# A minibinder against an Enterobacterales thioredoxin domain-containing protein

Target sequence (possibly one domain of the protein): MWRKTVGLCALLLLLSACKQEEVAVGEVAPQLAAYDLQGKPVALEQWRGKQVYLNFWSASCGGCLAEMAALDKLSQQYQQDIVVVAINTDPEQVDIAPVLAQRNISYPVIRDQLGITQERYQVIGTPTSFMIDRNGKVTELHQGARDEKALTTLFQQWAAGA

Starting minibinder, 92 residues: QATAEKRAGSLRVRAEVNEDTLRAFSVIKYRDNGREKERDQPVNLGDKPGIYDFVLQLRDPVDGLRYTFFVVVIIRDDGTATPTVEFLSAHQ

Predicted structure:
Amino acid sequence: MWRKTVGLCALLLLLSACKQEEVAVGEVAPQLAAYDLQGKPVALEQWRGKQVYLNFWSASCGGCLAEMAALDKLSQQYQQDIVVVAINTDPEQVDIAPVLAQRNISYPVIRDQLGITQERYQVIGTPTSFMIDRNGKVTELHQGARDEKALTTLFQQWAAGA
Amino acid sequence: QATAEKRAGSLRVRAEVNEDTLRAFSVIKYRDNGREKERDQPVNLGDKPGIYDFVLQLRDPVDGLRYTFFVVVIIRDDGTATPTVEFLSAHQ
């Protein structure tokens, strides 16, 4: 008596399509696939309850470097409500520690050395920033630098009215 | 409209600036399986005269390397603009 097992046919079933996790304004922010400067994985969930200014930057980007002082000042001033989190997009061989030390940067800096976070956030140019609300939803995408006056106004309004 | 272009690998990067609206795009042309394709990256510029820069990191599908381009836009007092595009590096 011949019997084909259903188990063999089930093993030949195509894998379920995985949803591609991609950024969208109004949706939950994609998971980070990035590491802090000590090599530990970082998750956005650790800042849940605060608004997150997620900033993609590179060491050769003059506009990125020009924003740093204002972002550091504002991150300290609004630390009760807003977290600045900077994601470095440079290749692994670029040493970013001198850049950060020279500028006395105090906000969290994370490396996306595998480029996975950049892909999820669809970032190919720097500076690029995302505003993420207290529930982890993306509320704004901005491409390009802001000057200190624009950043100050943005953070004031964001902290006040959320 | 003011434009500038640079090539590296199989990539062609063109910066385009509309001087009436101060809107800018980086237009990336690349080859994929022998066919030319195009991708646009909008850029928000300031509303003042000044120098604005932007870094693009692009993977070339032909050689698999990551190319770094540097885009600069100079906006003058009369609202005219001069974009430039430079190739900086390619790496794994």

The target site consists largely of loops, around S60–G63, T89–Q93, D112–G115 and Q122–P127, together with helical Q118 and E119 and the strand residues T128 and Q143. All structures and binding effects here are computed, and none of these binders has been made or assayed. Each design makes replacements in the binder and is compared with the parent, the best design so far. The starting sequence has no reliably predicted binding mode.

## Binder strands 5 and 6

The first design is F54Y, on strand 5, where the phenylalanine has no contacts that can be assigned. The modelled interface improves greatly, and this becomes the parent. Y54 lies against target G125, T126, P127 and G144, hydrogen bonding to T128 and the G125 backbone. The added hydroxyl probably helps fix the ring in one position.

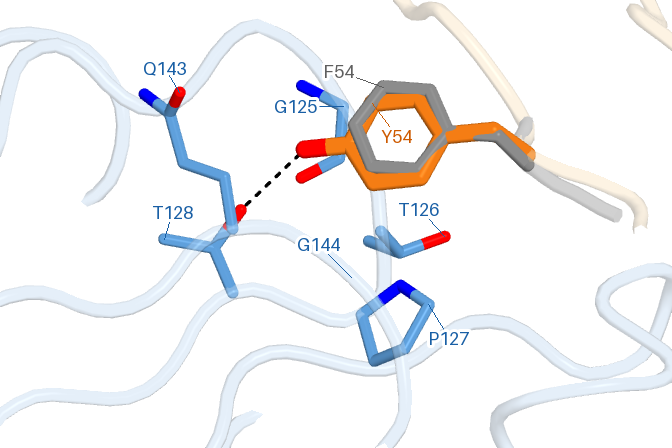
F54Y beside target G125–T128, Q143 and G144, with the old side chain gray, the new one orange and target residues blue. Only one of the repeated predictions is pictured each time, with dashes for its possible hydrogen bonds; only those that persist from model to model count as bonds in the text.

R66I, on strand 6, replaces an arginine that hydrogen bonds to the backbone of target Q113. The calculation strongly disfavors it. The binder no longer docks convincingly, perhaps because a short, branched side chain cannot reach this loop.

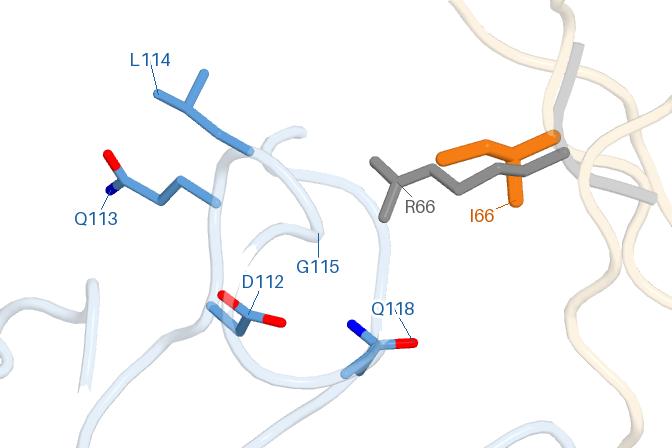
R66I with target D112–G115 and Q118.

L56W enlarges a strand 5 leucine that only grazes target I124 and G125. This design ranks far worse. Its placement becomes uncertain, which suggests too little room for an indole ring.

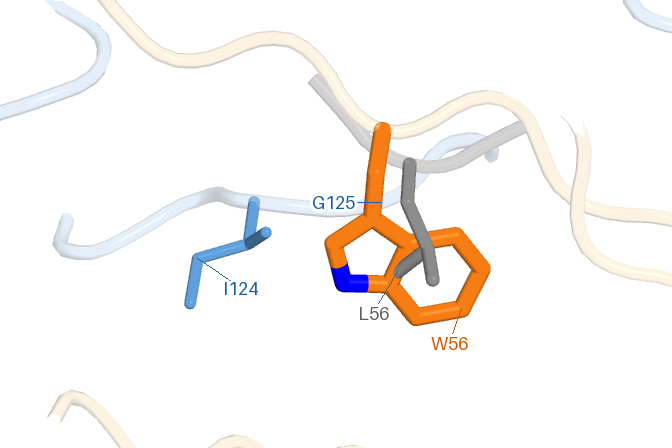
L56W with target I124 and G125.

V55N/R59K alters strand 5 at both positions. V55 rests on target C61 and pairs backbone to backbone with T126, while R59 forms a salt bridge with target E119. The modelled interface deteriorates. Those contacts survive and N55 adds a hydrogen bond to target S60, but binder R39 loses its packing against target I124. Neither replacement can be blamed individually.

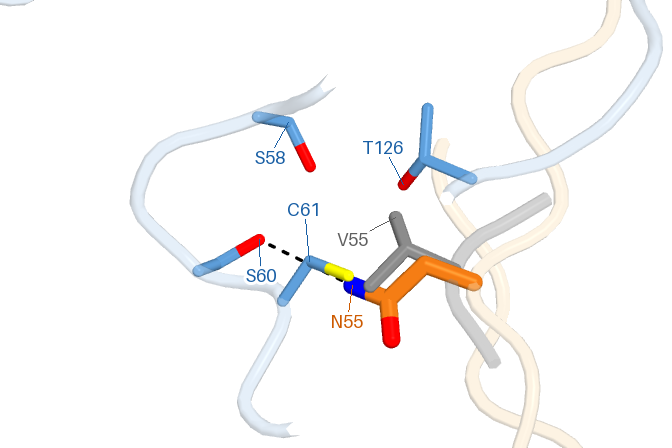
V55N with target S58, S60, C61 and T126.

## Strand 4 and its neighbors

Q41Y replaces a strand 4 glutamine that touches target I124 and hydrogen bonds to Q143. It is strongly favored by the calculation and is carried forward. The ring covers target I124, G125 and Q143, although binder Q57 stops packing against target T89. Glycine leaves the backbone exposed, so a flat ring plausibly fits over G125 better than a flexible amide does.

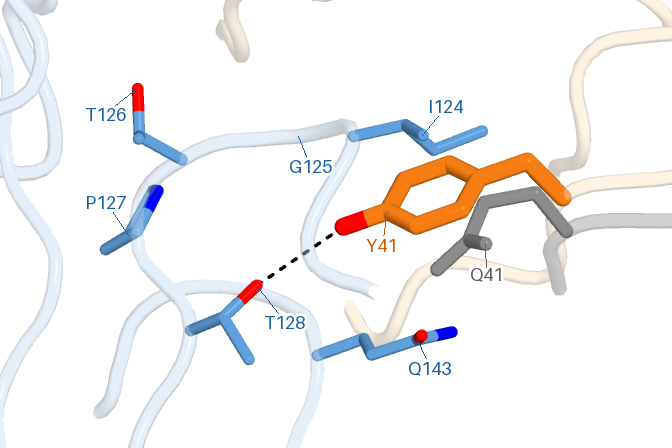
Q41Y with target I124–T128 and Q143.

In this parent, binder Y54 makes only marginal contact with target T126. The next design, Y54R, ranks far worse. No dependable binding mode remains, a larger effect than that faint contact explains. The tyrosine may support the binder's own structure or the residues around it.

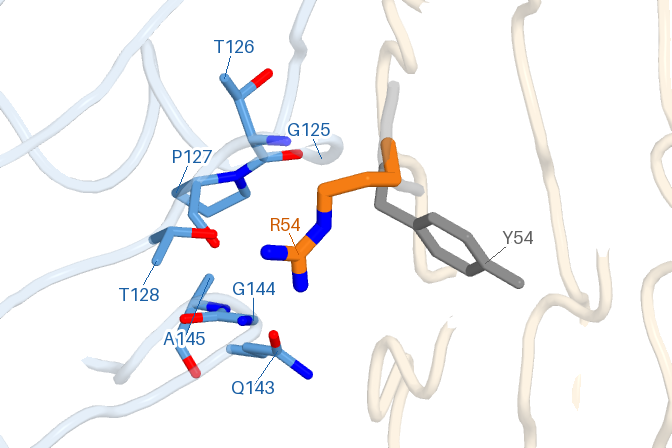
Y54R, laid onto the parent's pose, with target G125–T128 and Q143–A145.

K48Y/D53Y replaces a loop lysine with no lasting target contact and a strand 5 aspartate that hydrogen bonds to the backbone of target G62 and G63. The modelled interface deteriorates sharply, and the binder cannot be placed reliably. Aspartate suits the exposed backbone NH groups at the start of a helix, so its loss is a likely cause, but K48Y may contribute.

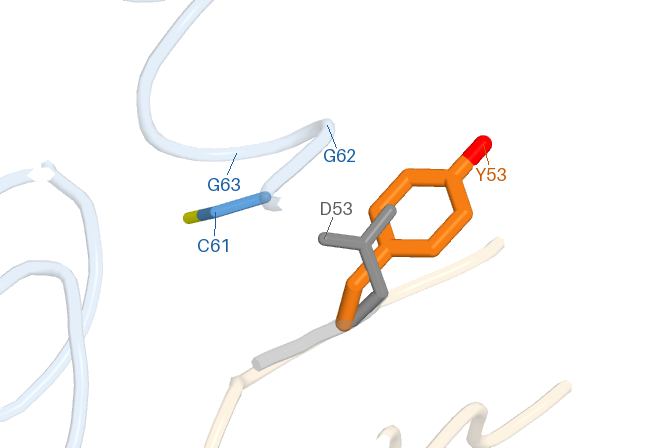
D53Y, laid onto the parent's pose, with target C61, G62 and G63.

Y41F removes the hydroxyl from the ring lying on target I124, G125 and Q143. The ranking is essentially unchanged, so Y41 stays. F41 keeps that packing and also reaches target T126, while binder R66 gains a hydrogen bond to target Q118. In this parent, the ring appears to supply most of the benefit.

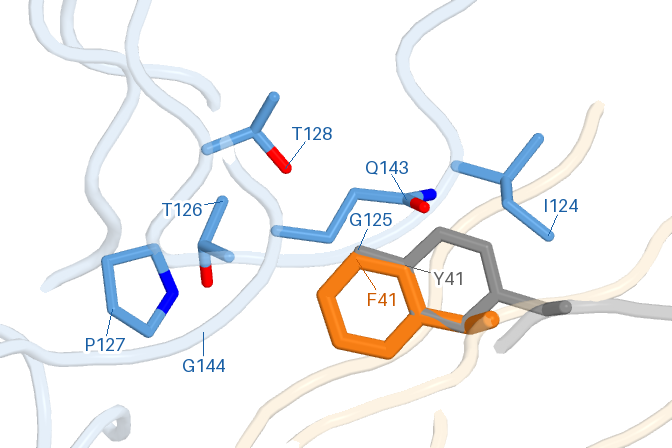
Y41F with target I124–T128, Q143 and G144.

## Contacts around target P91, Q113 and Q143

R66T/H91R replaces the arginine bonded to the target Q113 backbone and a strand 7 histidine that rests on target P91. The calculation disfavors the pair. R91 still touches the proline, but T66 makes no persistent contact. Binder Y41 also loses target I124, and binder R59 loses its salt bridge to E119. A short residue at 66 may again be responsible, though the replacements are not separated.

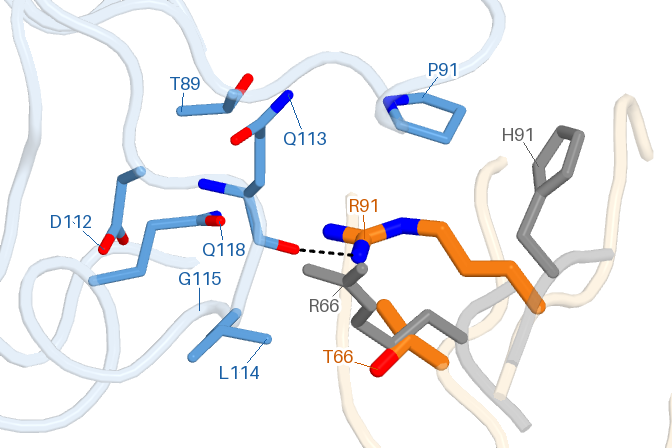
R66T/H91R with target T89, P91, D112–G115 and Q118.

D40V/P42D changes the residues flanking binder Y41. D40 has no stable target contact, and P42 just brushes target Q143. This design ranks better and becomes the parent. Both new residues hydrogen bond to Q143 through their backbones, and binder V43 now packs against it. Valine favors strand geometry and removing proline frees a backbone NH, so either or both may help this strand meet the target.

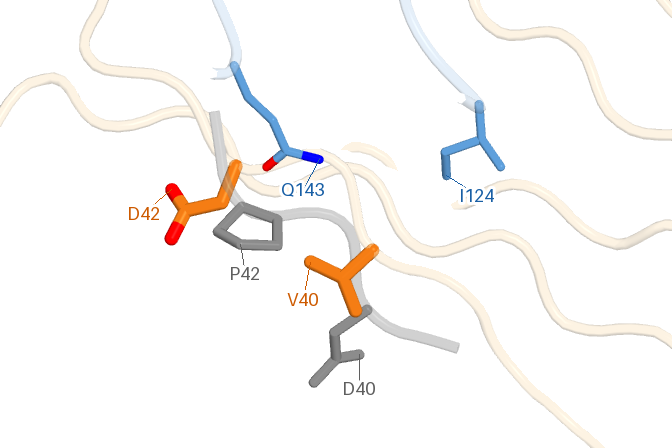
D40V/P42D with target I124 and Q143.

Next comes V40T/R66F. V40 bonds to target Q143 through its backbone, and R66 now hydrogen bonds to the target T89 and Q113 backbones while lying on G115. The calculation has no clear preference, and the parent is kept. T40 retains the backbone bond, and F66 packs against target G115 and E119. Binder Q57 trades a hydrogen bond to target T89 for a backbone bond to Q118. Aromatic packing may compensate for the arginine's bonds, in a way that the shorter isoleucine and threonine seemingly could not in earlier parents.

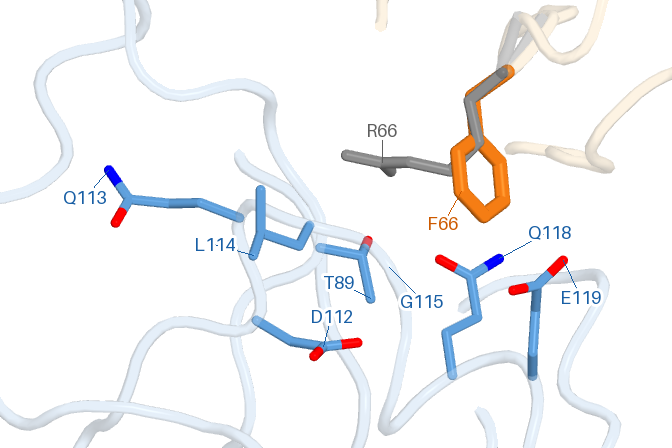
R66F with target T89, D112–G115, Q118 and E119.

## The target's I124–P127 loop and E119

Binder Y41 now packs against target I124, G125, T126 and Q143 and hydrogen bonds to the backbone of T126, P127 and G144. With Y41L, the modelled interface deteriorates markedly. Leucine touches only I124 and Q143. Binder D53 gains packing on target G62, but binder I28, R39 and V40 lose contacts with target I124, Q122 and Q143, respectively. Hydrophobicity alone appears insufficient without the ring's reach and flat face.

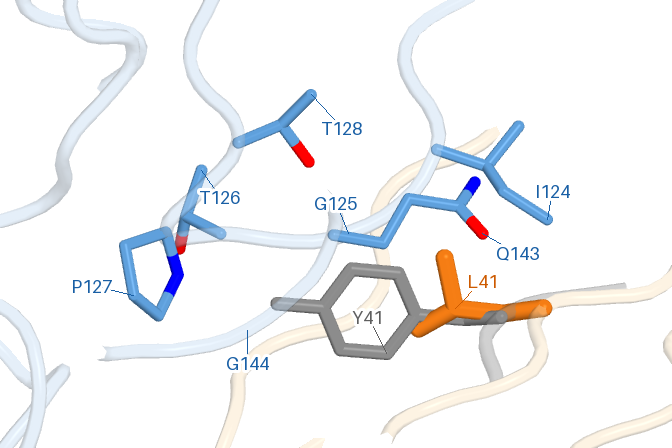
Y41L with target I124–T128, Q143 and G144.

R59A truncates the arginine that forms a salt bridge with target E119 and hydrogen bonds to the L114 backbone. The design is heavily disfavored. The prediction no longer settles on a binding mode, consistent with this long, charged side chain serving as an anchor.

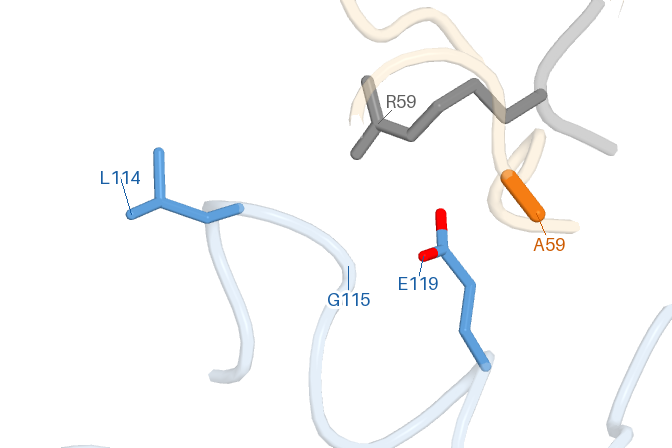
R59A, laid onto the parent's pose, with target L114, G115 and E119.

Y41Q restores the starting residue in place of the ring that spans target I124–P127, Q143 and G144. It ranks far worse. Glutamine touches I124 and hydrogen bonds to Q143 but leaves G125 and T126 uncovered. Binder V40 loses its bond to target Q143, and binder R66 its bond to the target T89 backbone. As with leucine, the wider losses suggest that the ring helps seat the whole binder.

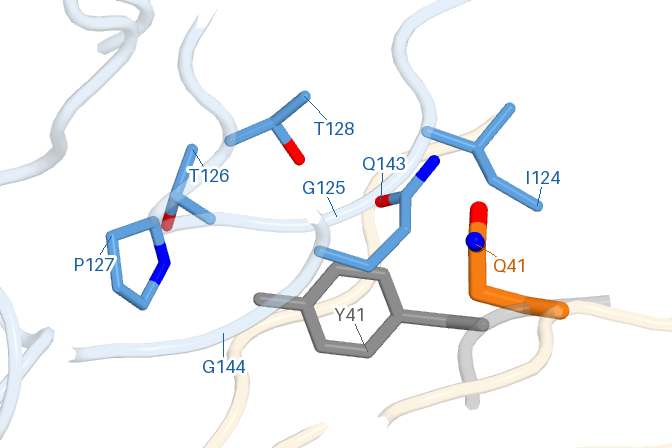
Y41Q with target I124–T128, Q143 and G144.

V40I/Q92M replaces the valine whose backbone bonds to target Q143 and the terminal glutamine, which has no consistent target contact. The ranking holds about level, and neither replacement is kept. I40 preserves the bond, and M92 likewise stays uninvolved. A backbone contact would be expected to tolerate such a similar side chain.

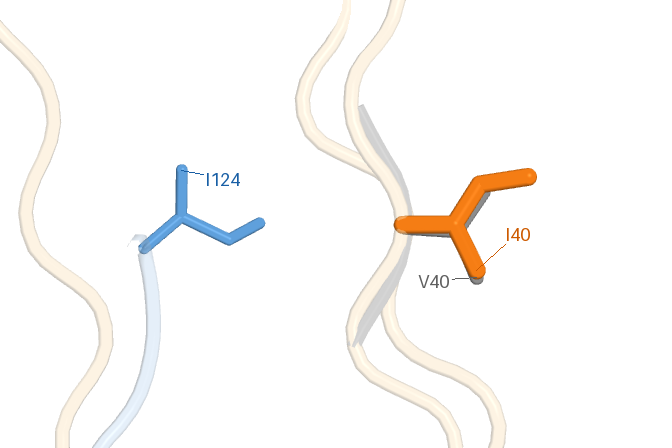
V40I with target I124.

## The resulting interface

The best design overall is D40V/Q41Y/P42D/F54Y. It ranks far better than the start and has a confidently predicted interface.

Final sequence: QATAEKRAGSLRVRAEVNEDTLRAFSVIKYRDNGREKERVYDVNLGDKPGIYDYVLQLRDPVDGLRYTFFVVVIIRDDGTATPTVEFLSAHQ

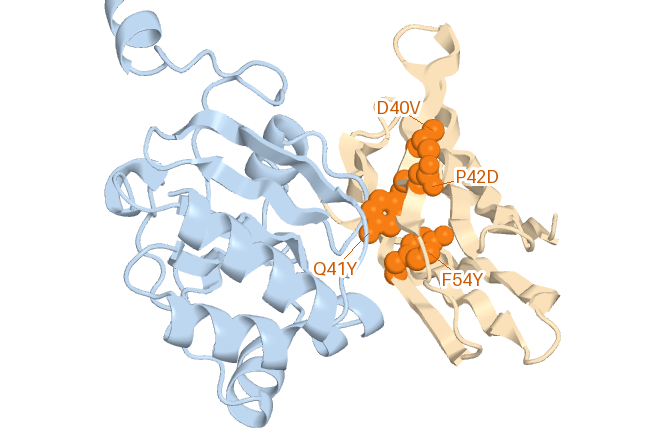
The final complex, with the target pale blue, the binder pale orange and side chains that differ from the start as orange spheres.

The predictions favor an aromatic ring at binder position 41, lying over target I124–T126 and Q143. Tyrosine adds hydrogen bonds to the target backbone, although phenylalanine does about as well in an earlier parent. Around it, they favor the V40/D42 combination, whose backbones engage target Q143, and threonine or isoleucine appears tolerable at 40. Binder I28, R39 and V43 complete this patch.

On strand 5, the favored design keeps binder D53 against target G62 and G63, and V55 and Q57 paired with the backbone of target T126 and I124. Tyrosine is preferred at 54 even though it is not among the final direct contacts. Position 59 appears to need a long, positive side chain facing target E119. Position 66 suits arginine, or possibly phenylalanine, reaching target G115, while binder H91 rests on target P91.

The calculations argue against leucine or glutamine at 41, arginine at 54, tryptophan at 56, alanine at 59 and short, branched residues at 66. V55N/R59K and K48Y/D53Y are disfavored as pairs, with their individual effects unresolved.